Tuning an antibody against toxin Y4kP

A glutamine stands out from a helix of the bacterial toxin Y4kP, its amide able both to give and to accept hydrogen bonds. Around it lies the mix of leucines and charged side chains that this antibody Fv faces.

Target: MKLRWTKRALAEIDAIFAYVSTDSPTAAERLALLIETKVQSLLDHPNLGRPGRVDGTREFVVTGTPYILPYRVRNGRVEILAVLHASQQWPDQL

Starting design: VH: EVQLVESGGGLVQPGKSLKLSCEASGFDLEDYAMHWVRQAPGRGLESVAYISLSSRFIKYADAVKGRFTVSRDNAKNLLFLQMNILKSEDTAMYYCARASGGLAYWGQGTMVTVSS VL: DIQMTQSPSSLPASLGDRVTINCQASQDILDELNWYQQKPGKAPKLLIYYVDNLDDGVPSRFSGSGSGRDSSFTISSLESEDIGSYYCQQGLDRPFTFGPGTKLEIK

Predicted structure:
């Protein structure tokens, strides 16, 4: 199983790290490591996330953060589609 | 099958250097963060070094900072630990490990003995 | 660094006993707590990841629970093959830190 980040997901993660780093570079580093760790676990356990709102996708909640990783598994790859804030993208459901 | 094989351990004198290698097979090293973990004889587990999948984040235990360097060659599926200025307290079995929710895959270890 | 403690350090038990090992972190580690078994002369083996998920091939007699700073590991009915050392490990910060270990022995 191979890992792929879409251009959107990369842009969103970079923006989040920049935003958090303004207040706390240490917090941004911890967030980056946490997200990386959770994403790696999907390579061996691709069903860890819940079924997604979009057909053919799943959603991985990053515990302890407001972020959710929509992803899909195809062609032997785990593709991270976005990095979304739970309260702004899905107003009532997680 | 996922395998990790460490090599390069041995008997060295204090102050000398040693380079450990870890050969990965059954997966692409580029997709995973990698860890070096050591265990002194009769002692517990101690993390030594961490390198993220992009090599963007590298972390060391305080006891080895400035002396050890972790690196990887993703094209060859090799992970390395360069150990400089070795001390007797560095004597341990050295493991490489791959994280997947925890450290799910470990090599057999390579023994490093630092003694005059 | 996040400090990890374990209790007890040594645990003599009889076959069939319910065995519990406790682990405490110096700060909140969320769900980033893993458990390992190590047999003499062998590499550690992951048993439980993210507090309560059994790794593949791990017998159902093993379980984990906990939250925040406190976690526990339970063997519901001890078997002779369970002899070894057990380590908890925090995965929130790098480098990872392990508990000092619990040596499980059959009486």
């Amino acid at each position: 199983m191979k890992l792929r980040w879409t251009k959107r997901a990369l842009a969103e993660i970079d923006a989040i790290f920049a935003y958090v780093s303004t207040d706390s570079p240490t917090a941004a580093e911890r967030l980056a490591l946490l997200i990386e760790t959770k994403v790696q676990s999907l390579l061996d356990h691709p069903n860890l996330g819940r079924p997604g709102r979009v057909d053919g996708t799943r959603e991985f909640v990053v515990t302890g953060t407001p972020y959710i990783l929509p992803y899909r598994v195809r062609n032997g790859r785990v593709e991270i589609l976005a990095v979304l804030h739970a309260s702004q993208q899905w107003p009532d459901q997680l | 099958e996922v395998q990790l094989v460490e090599s390069g351990g041995g008997l060295v004198q204090p102050g000398k250097s040693l380079k450990l290698s870890c050969e990965a097979s059954g997966f692409d090293l580029e997709d995973y963060a990698m860890h070096w973990v050591r265990q002194a004889p009769g002692r517990g587990l101690e993390s030594v070094a961490y390198i993220s999948l992009s090599s963007r984040f590298i972390k060391y235990a305080d006891a080895v900072k400035g002396r050890f360097t972790v690196s990887r060659d993703n094209a060859k599926n090799l992970l390395f630990l360069q150990m400089n200025i070795l001390k007797s307290e560095d004597t341990a079995m050295y493991y490489c490990a791959r994280a997947s929710g925890g450290l799910a895959y470990w090599g057999q270890g390579t023994m490093v003995t630092v003694s005059s | 660094d996040i400090q990890m403690t374990q209790s007890p350090s040594s645990l003599p038990a009889s076959l069939g006993d319910r065995v519990t090992i406790n682990c405490q972190a110096s700060q909140d580690i969320l769900d980033e707590l893993n458990w390992y078994q190590q047999k003499p002369g062998k590499a550690p083996k992951l048993l439980i990841y993210y507090v309560d998920n059994l790794d593949d091939g791990v017998p159902s007699r093993f379980s984990g629970s906990g939250s925040g700073r406190d976690s526990s590991f339970t063997i519901s009915s001890l078997e002779s093959e369970d002899i070894g050392s057990y380590y908890c490990q925090q995965g929130l910060d790098r480098p990872f830190t392990f508990g000092p270990g619990t040596k499980l022995e059959i009486k």

All structures and binding effects here are computed, not measured. Numbering is sequential along each chain; antibody residues are marked heavy or light, and unmarked residues are the target's.

At the start, the heavy chain covers that glutamine, Q40, along with K2, L33, E36 and D44, while the light chain meets K38, H45 and T63. Each trial changes the parent, the best design so far.

1. Heavy A33D + L53H changes an alanine whose backbone hydrogen-bonds to Q40 and a leucine lying against E36 and Q40. The pair seems to help predicted binding and becomes the parent. Heavy D33 adds a side-chain hydrogen bond to Q40, and heavy H53 makes one to E36. Polar partners may suit this patch enough to offset placing an acid near E36.

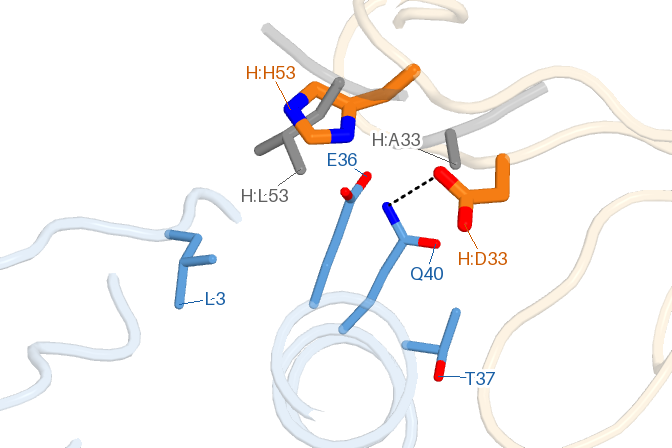
Heavy A33D + L53H near E36 and Q40, with old side chains gray, new ones orange and target residues blue. The close-ups each come from a single predicted structure, whose polar contacts are dashed; only those that persist from model to model count as bonds in the text.

2. Heavy Y32E + D33L + light N53T alters residues that respectively rest on L43, bond to Q40 and graze L48. The computed call: far worse. No reliable complex emerges, perhaps because a charge now faces greasy L43 and a hydrocarbon faces polar Q40.

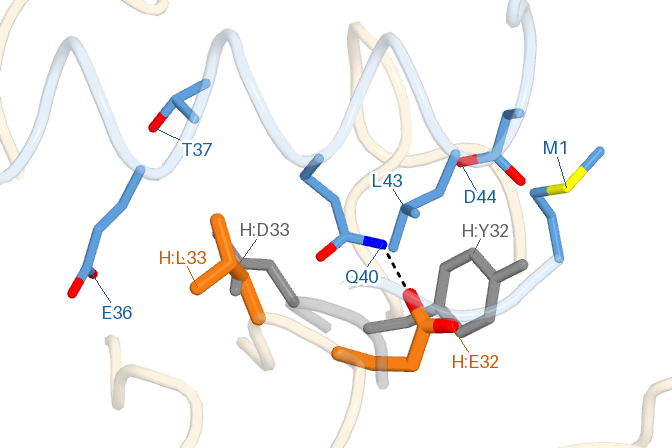
Heavy Y32E + D33L near E36, Q40 and L43.

3. Heavy G101T + light L30S replaces a glycine skimming S41 and a leucine against T63 and G64. In silico, this should lower affinity. Heavy T101 reaches S41 and H45, but heavy S100 loses bonds to the target backbone and light S30 hardly meets T63. Either loss could be responsible.

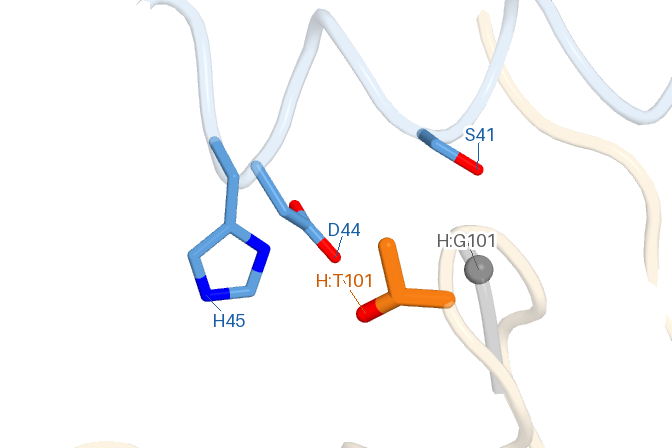
Heavy G101T beside S41, D44 and H45.

4. Light L92F + R94Q changes a leucine with no lasting contact and an arginine resting on T37. Swapped into the parent, they leave predicted binding about the same and are not kept. The light F92 backbone bonds to K38 and light Q94 moves onto L33, apparently an even trade.

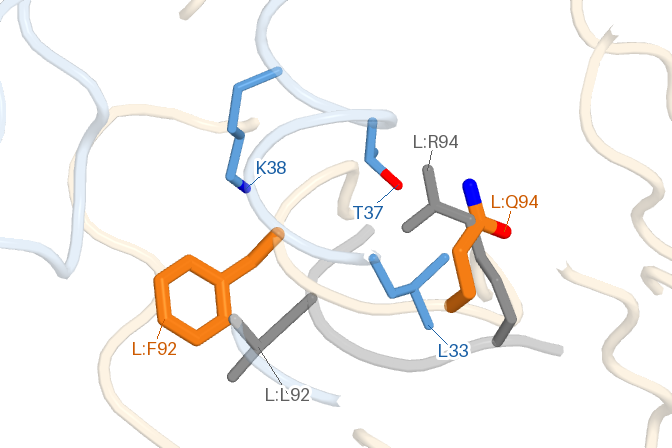
Light L92F + R94Q near L33, T37 and K38.

5. Heavy G101Y + light Y49A + R94L replaces the glycine by S41, a tyrosine bonded to H45 and the arginine on T37. The set seems to hurt predicted binding badly. Heavy Y101 covers H45 and L48, light A49 loses contact and light L94 meets L33. The new ring may be a poor stand-in for the old.

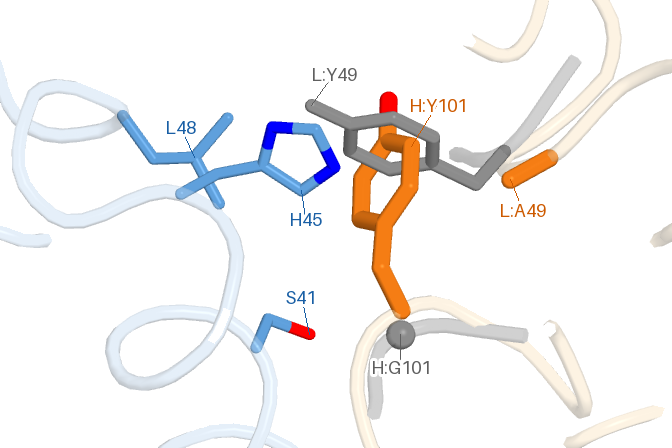
Heavy G101Y + light Y49A around S41, H45 and L48.

6. Heavy F57L + light R94Q changes a ring spanning E29, A32, L33 and E36, plus the arginine on T37. The modelled verdict: far worse. Neither new residue holds a contact. Since light R94Q is tolerated in trial 4, the missing ring is the likelier cause.

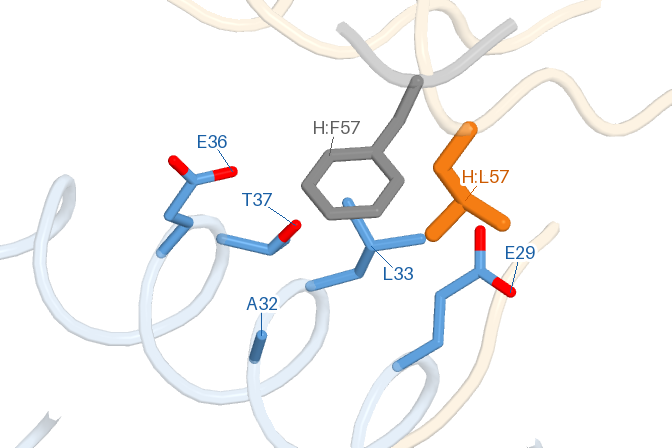
Heavy F57L facing E29, A32, L33 and E36.

7. Heavy S100D + light D31N replaces a serine hydrogen-bonded to Q40, S41, D44 and H45, and an aspartate engaging K38 and T63. By computation, affinity should fall sharply. The binding geometry is uncertain, but an acid beside D44 and a deleted salt bridge to K38 are plausible penalties.

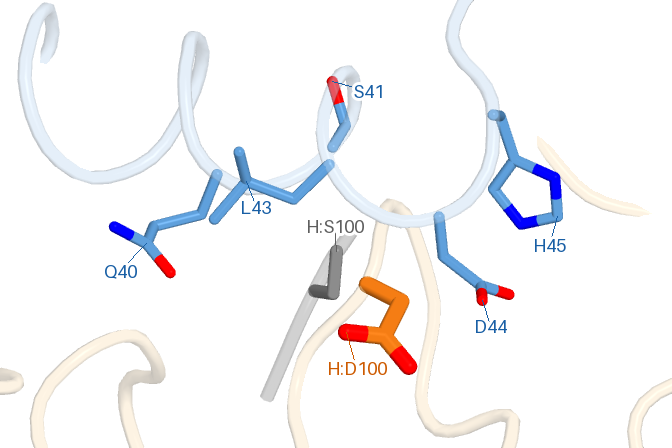
Heavy S100D among Q40, S41, D44 and H45.

8. Heavy D31W + Y32N + S52E alters a salt bridge to K2, a ring on L43 and a serine brushing E36. Placed in the parent, these greatly impair predicted binding. With no trustworthy structure, lost pairing with K2 and repulsion from E36 remain guesses.

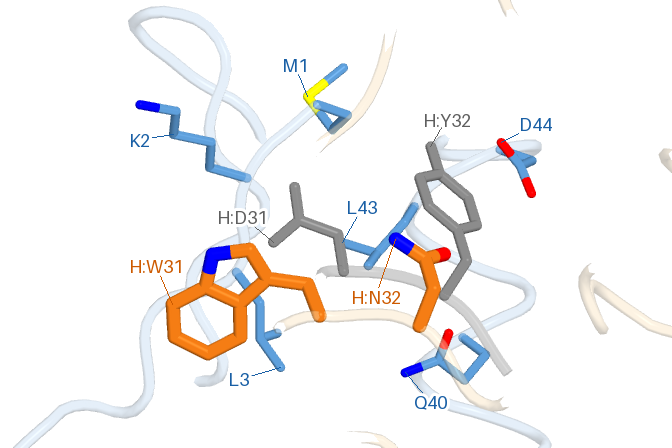
Heavy D31W + Y32N near K2, Q40 and L43.

9. Light E32I + Y49F changes a glutamate salt-bridged to K38 and the tyrosine bonded to H45. The pair appears to aid predicted binding and is carried forward. Light I32 lies along K38, and light F49 against H45 and L48. Lysine has a long hydrocarbon stem, so nonpolar packing may compensate for the lost salt bridges to K38.

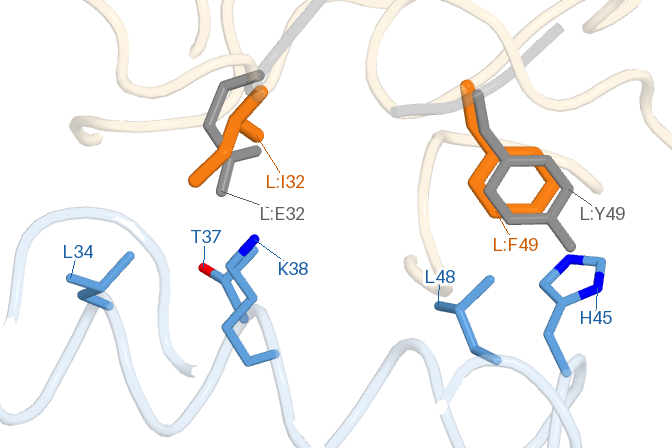
Light E32I + Y49F near K38, H45 and L48.

10. Heavy S100R + light I32G + F49Q replaces the serine bonded to Q40 and D44 and the side chains covering K38, H45 and L48. The computed call: far worse. The antibody cannot be placed reliably; arginine may crowd the serine's niche while the other substitutions strip away packing.

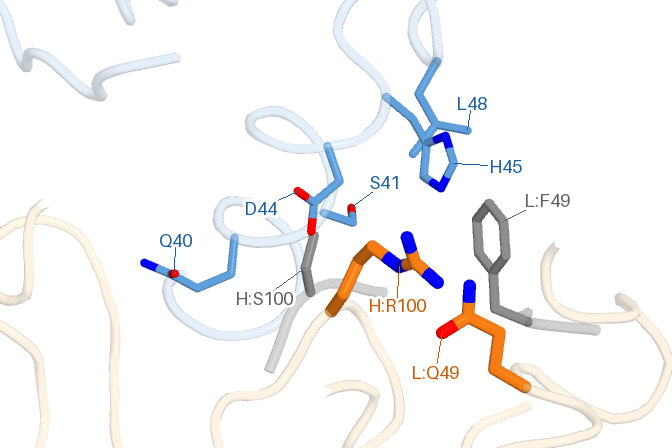
Heavy S100R + light F49Q around Q40, D44, H45 and L48.

11. Light L30S + F49Y changes a leucine on G64 and the ring on H45 and L48. In silico, this should lower affinity greatly. Light S30 meets T63, light Y49 regains its H45 bond, and light R94 loses one to the L33 backbone. These modest shifts do not explain so large a drop.

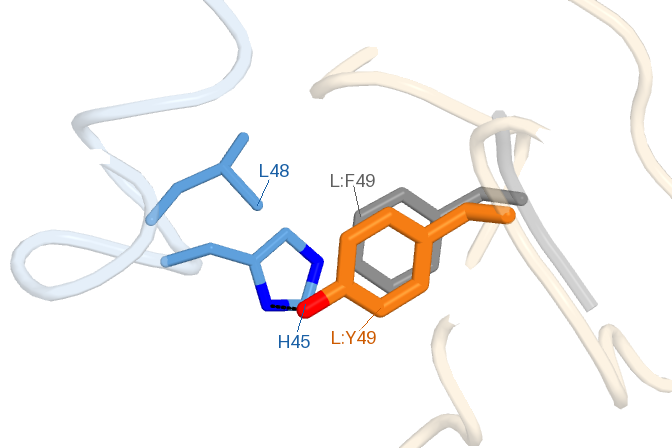
Light F49Y beside H45 and L48.

12. Heavy A99G + light F49Y + R94Q alters an alanine grazing Q40, the ring on H45 and L48, and an arginine bonded to L33 and T37. Swapped in, they boost predicted binding, giving a new parent. Light Q94 rests on L33 and bonds to T37, light Y49 keeps the ring's packing, and heavy G99 brushes D44. Glycine may let the loop settle, though no substitution is isolated.

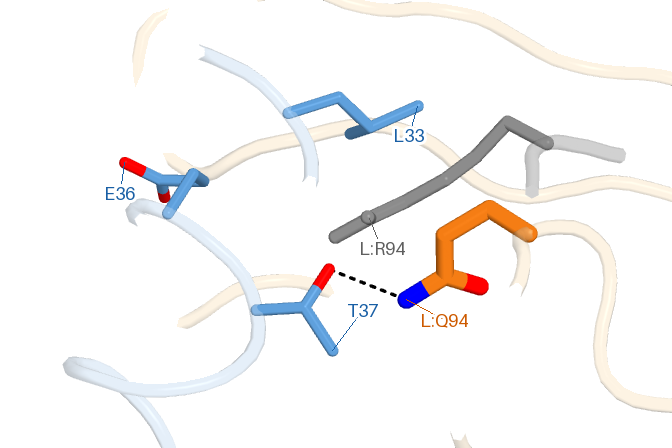
Light R94Q near L33, E36 and T37.

13. Heavy G101T + light L33V replaces a glycine whose backbone now bonds to H45 and a leucine without stable target contact. The pair seems to hurt modelled binding severely, although heavy T101 bonds to S41 and H45. Together with trials 3 and 5, this suggests the loop accommodates a side chain here poorly.

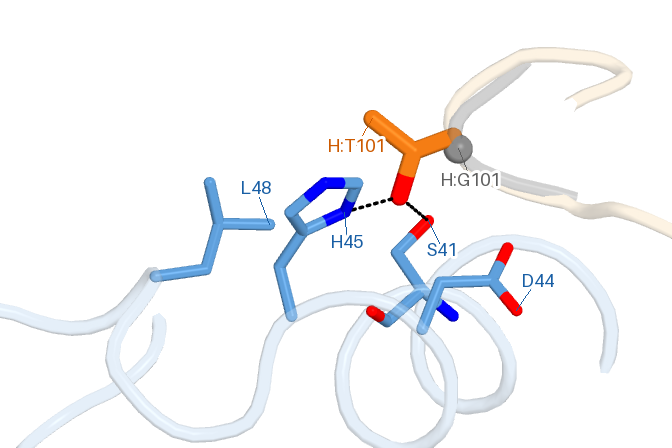
Heavy G101T near S41, H45 and L48.

14. Heavy D31E + R98L changes an aspartate holding K2 and Q40 and an arginine just reaching D44. The predicted verdict: far worse. No dependable arrangement is found. The longer acid may fit badly, or the arginine may be needed to support its loop.

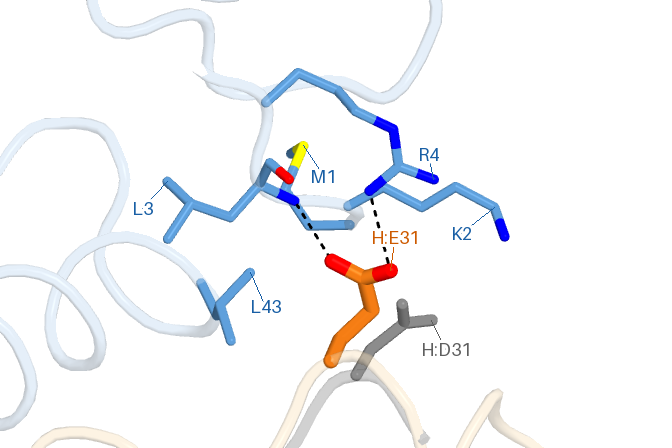
Heavy D31E near M1, K2 and L43.

15. Light D31N + I32E + L92F alters an aspartate now out of steady contact, the isoleucine on K38 and a leucine skimming L34. By computation, this should reduce affinity. Light E32 restores a K38 salt bridge and light F92 meets T63, yet heavy D33 and S52 slip off E36. The contacts offer no clear cause.

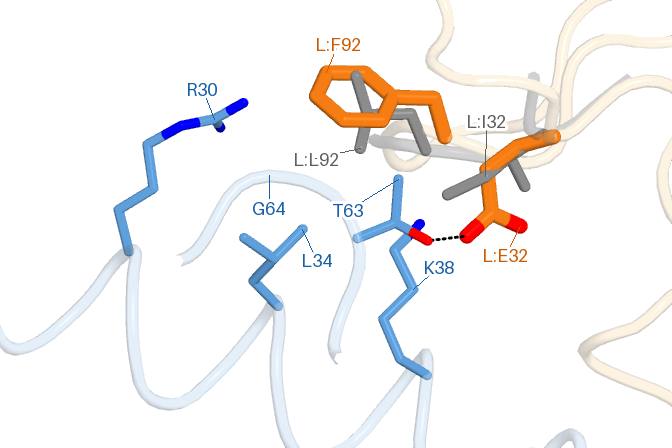
Light I32E + L92F around L34, K38 and T63.

16. Heavy D33S + F57L + light I32E replaces the aspartate on E36 and Q40, the ring across A32, L33 and E36, and the isoleucine on K38. Put into the parent, they strongly impair predicted binding. Light E32 pairs with K38, but heavy S33 scarcely reaches Q40 and heavy L57 keeps only L33. Thinner coverage of the helix is the likely cost.

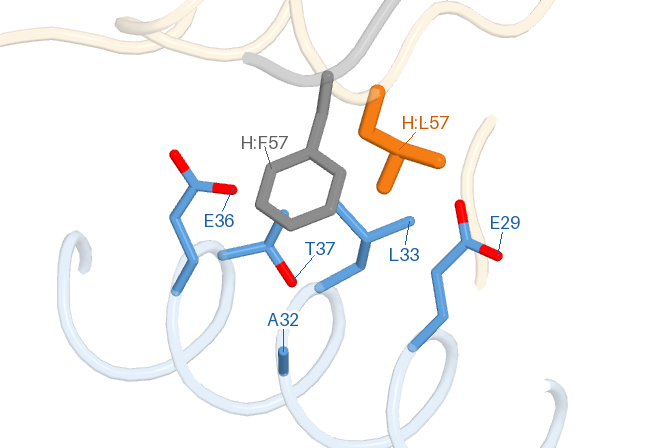
Heavy F57L facing A32, L33 and E36.

17. Light L30S + I32E changes the residues lying on T63 and K38. The pair seems not to matter for predicted binding, so the parent stays. Light S30 nearly leaves T63, while light E32 bonds to it and salt-bridges K38, possibly making up the difference.

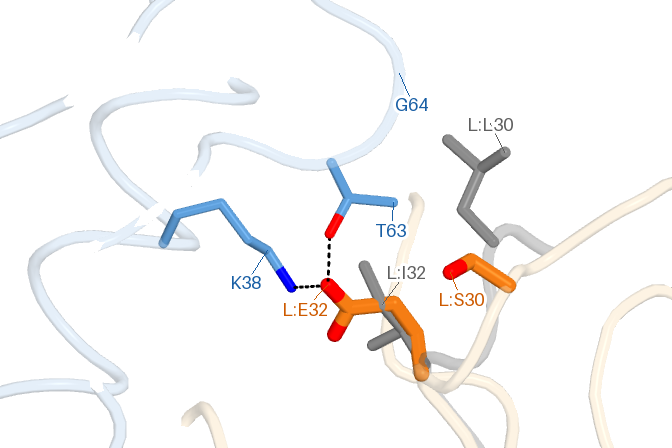
Light L30S + I32E near K38, T63 and G64.

The best design comes from trial 12 and is predicted to bind far better than the start. It carries heavy A33D + L53H + A99G and light E32I + R94Q, with light position 49 back at tyrosine.

Final design: VH: EVQLVESGGGLVQPGKSLKLSCEASGFDLEDYDMHWVRQAPGRGLESVAYISHSSRFIKYADAVKGRFTVSRDNAKNLLFLQMNILKSEDTAMYYCARGSGGLAYWGQGTMVTVSS VL: DIQMTQSPSSLPASLGDRVTINCQASQDILDILNWYQQKPGKAPKLLIYYVDNLDDGVPSRFSGSGSGRDSSFTISSLESEDIGSYYCQQGLDQPFTFGPGTKLEIK

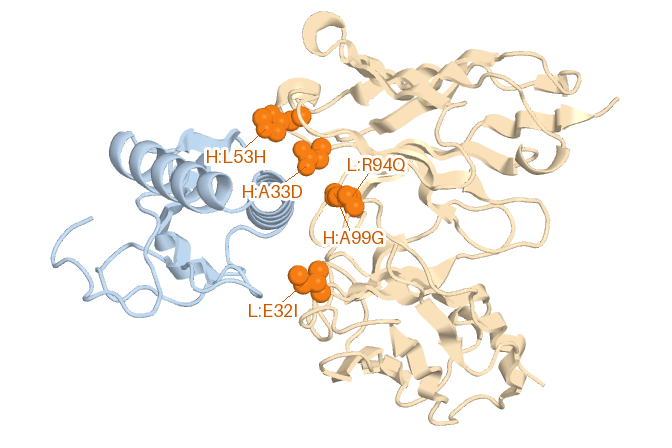
The final complex, with the target pale blue, the antibody pale orange and side chains that differ from the start as orange spheres.

What does Y4kP want? Because substitutions come in groups, single-position preferences are inferences. On the heavy chain, the predictions favor polar partners for Q40 and E36 (heavy D33 and H53), an aspartate for K2 (heavy D31), and aromatic rings over L43 and L33 (heavy Y32 and F57). They also favor small residues at heavy 99 to 101, where the backbone bonds to D44 and H45.

On the light chain, they favor a ring at light 49 against H45 and L48. K38 accepts isoleucine or glutamate at light 32, and T37 arginine or glutamine at light 94, depending on the accompanying substitutions. The predictions argue against removing these interface rings, adding bulk or charge at heavy 100 and 101, and assuming that an extra hydrogen bond or salt bridge will improve a design.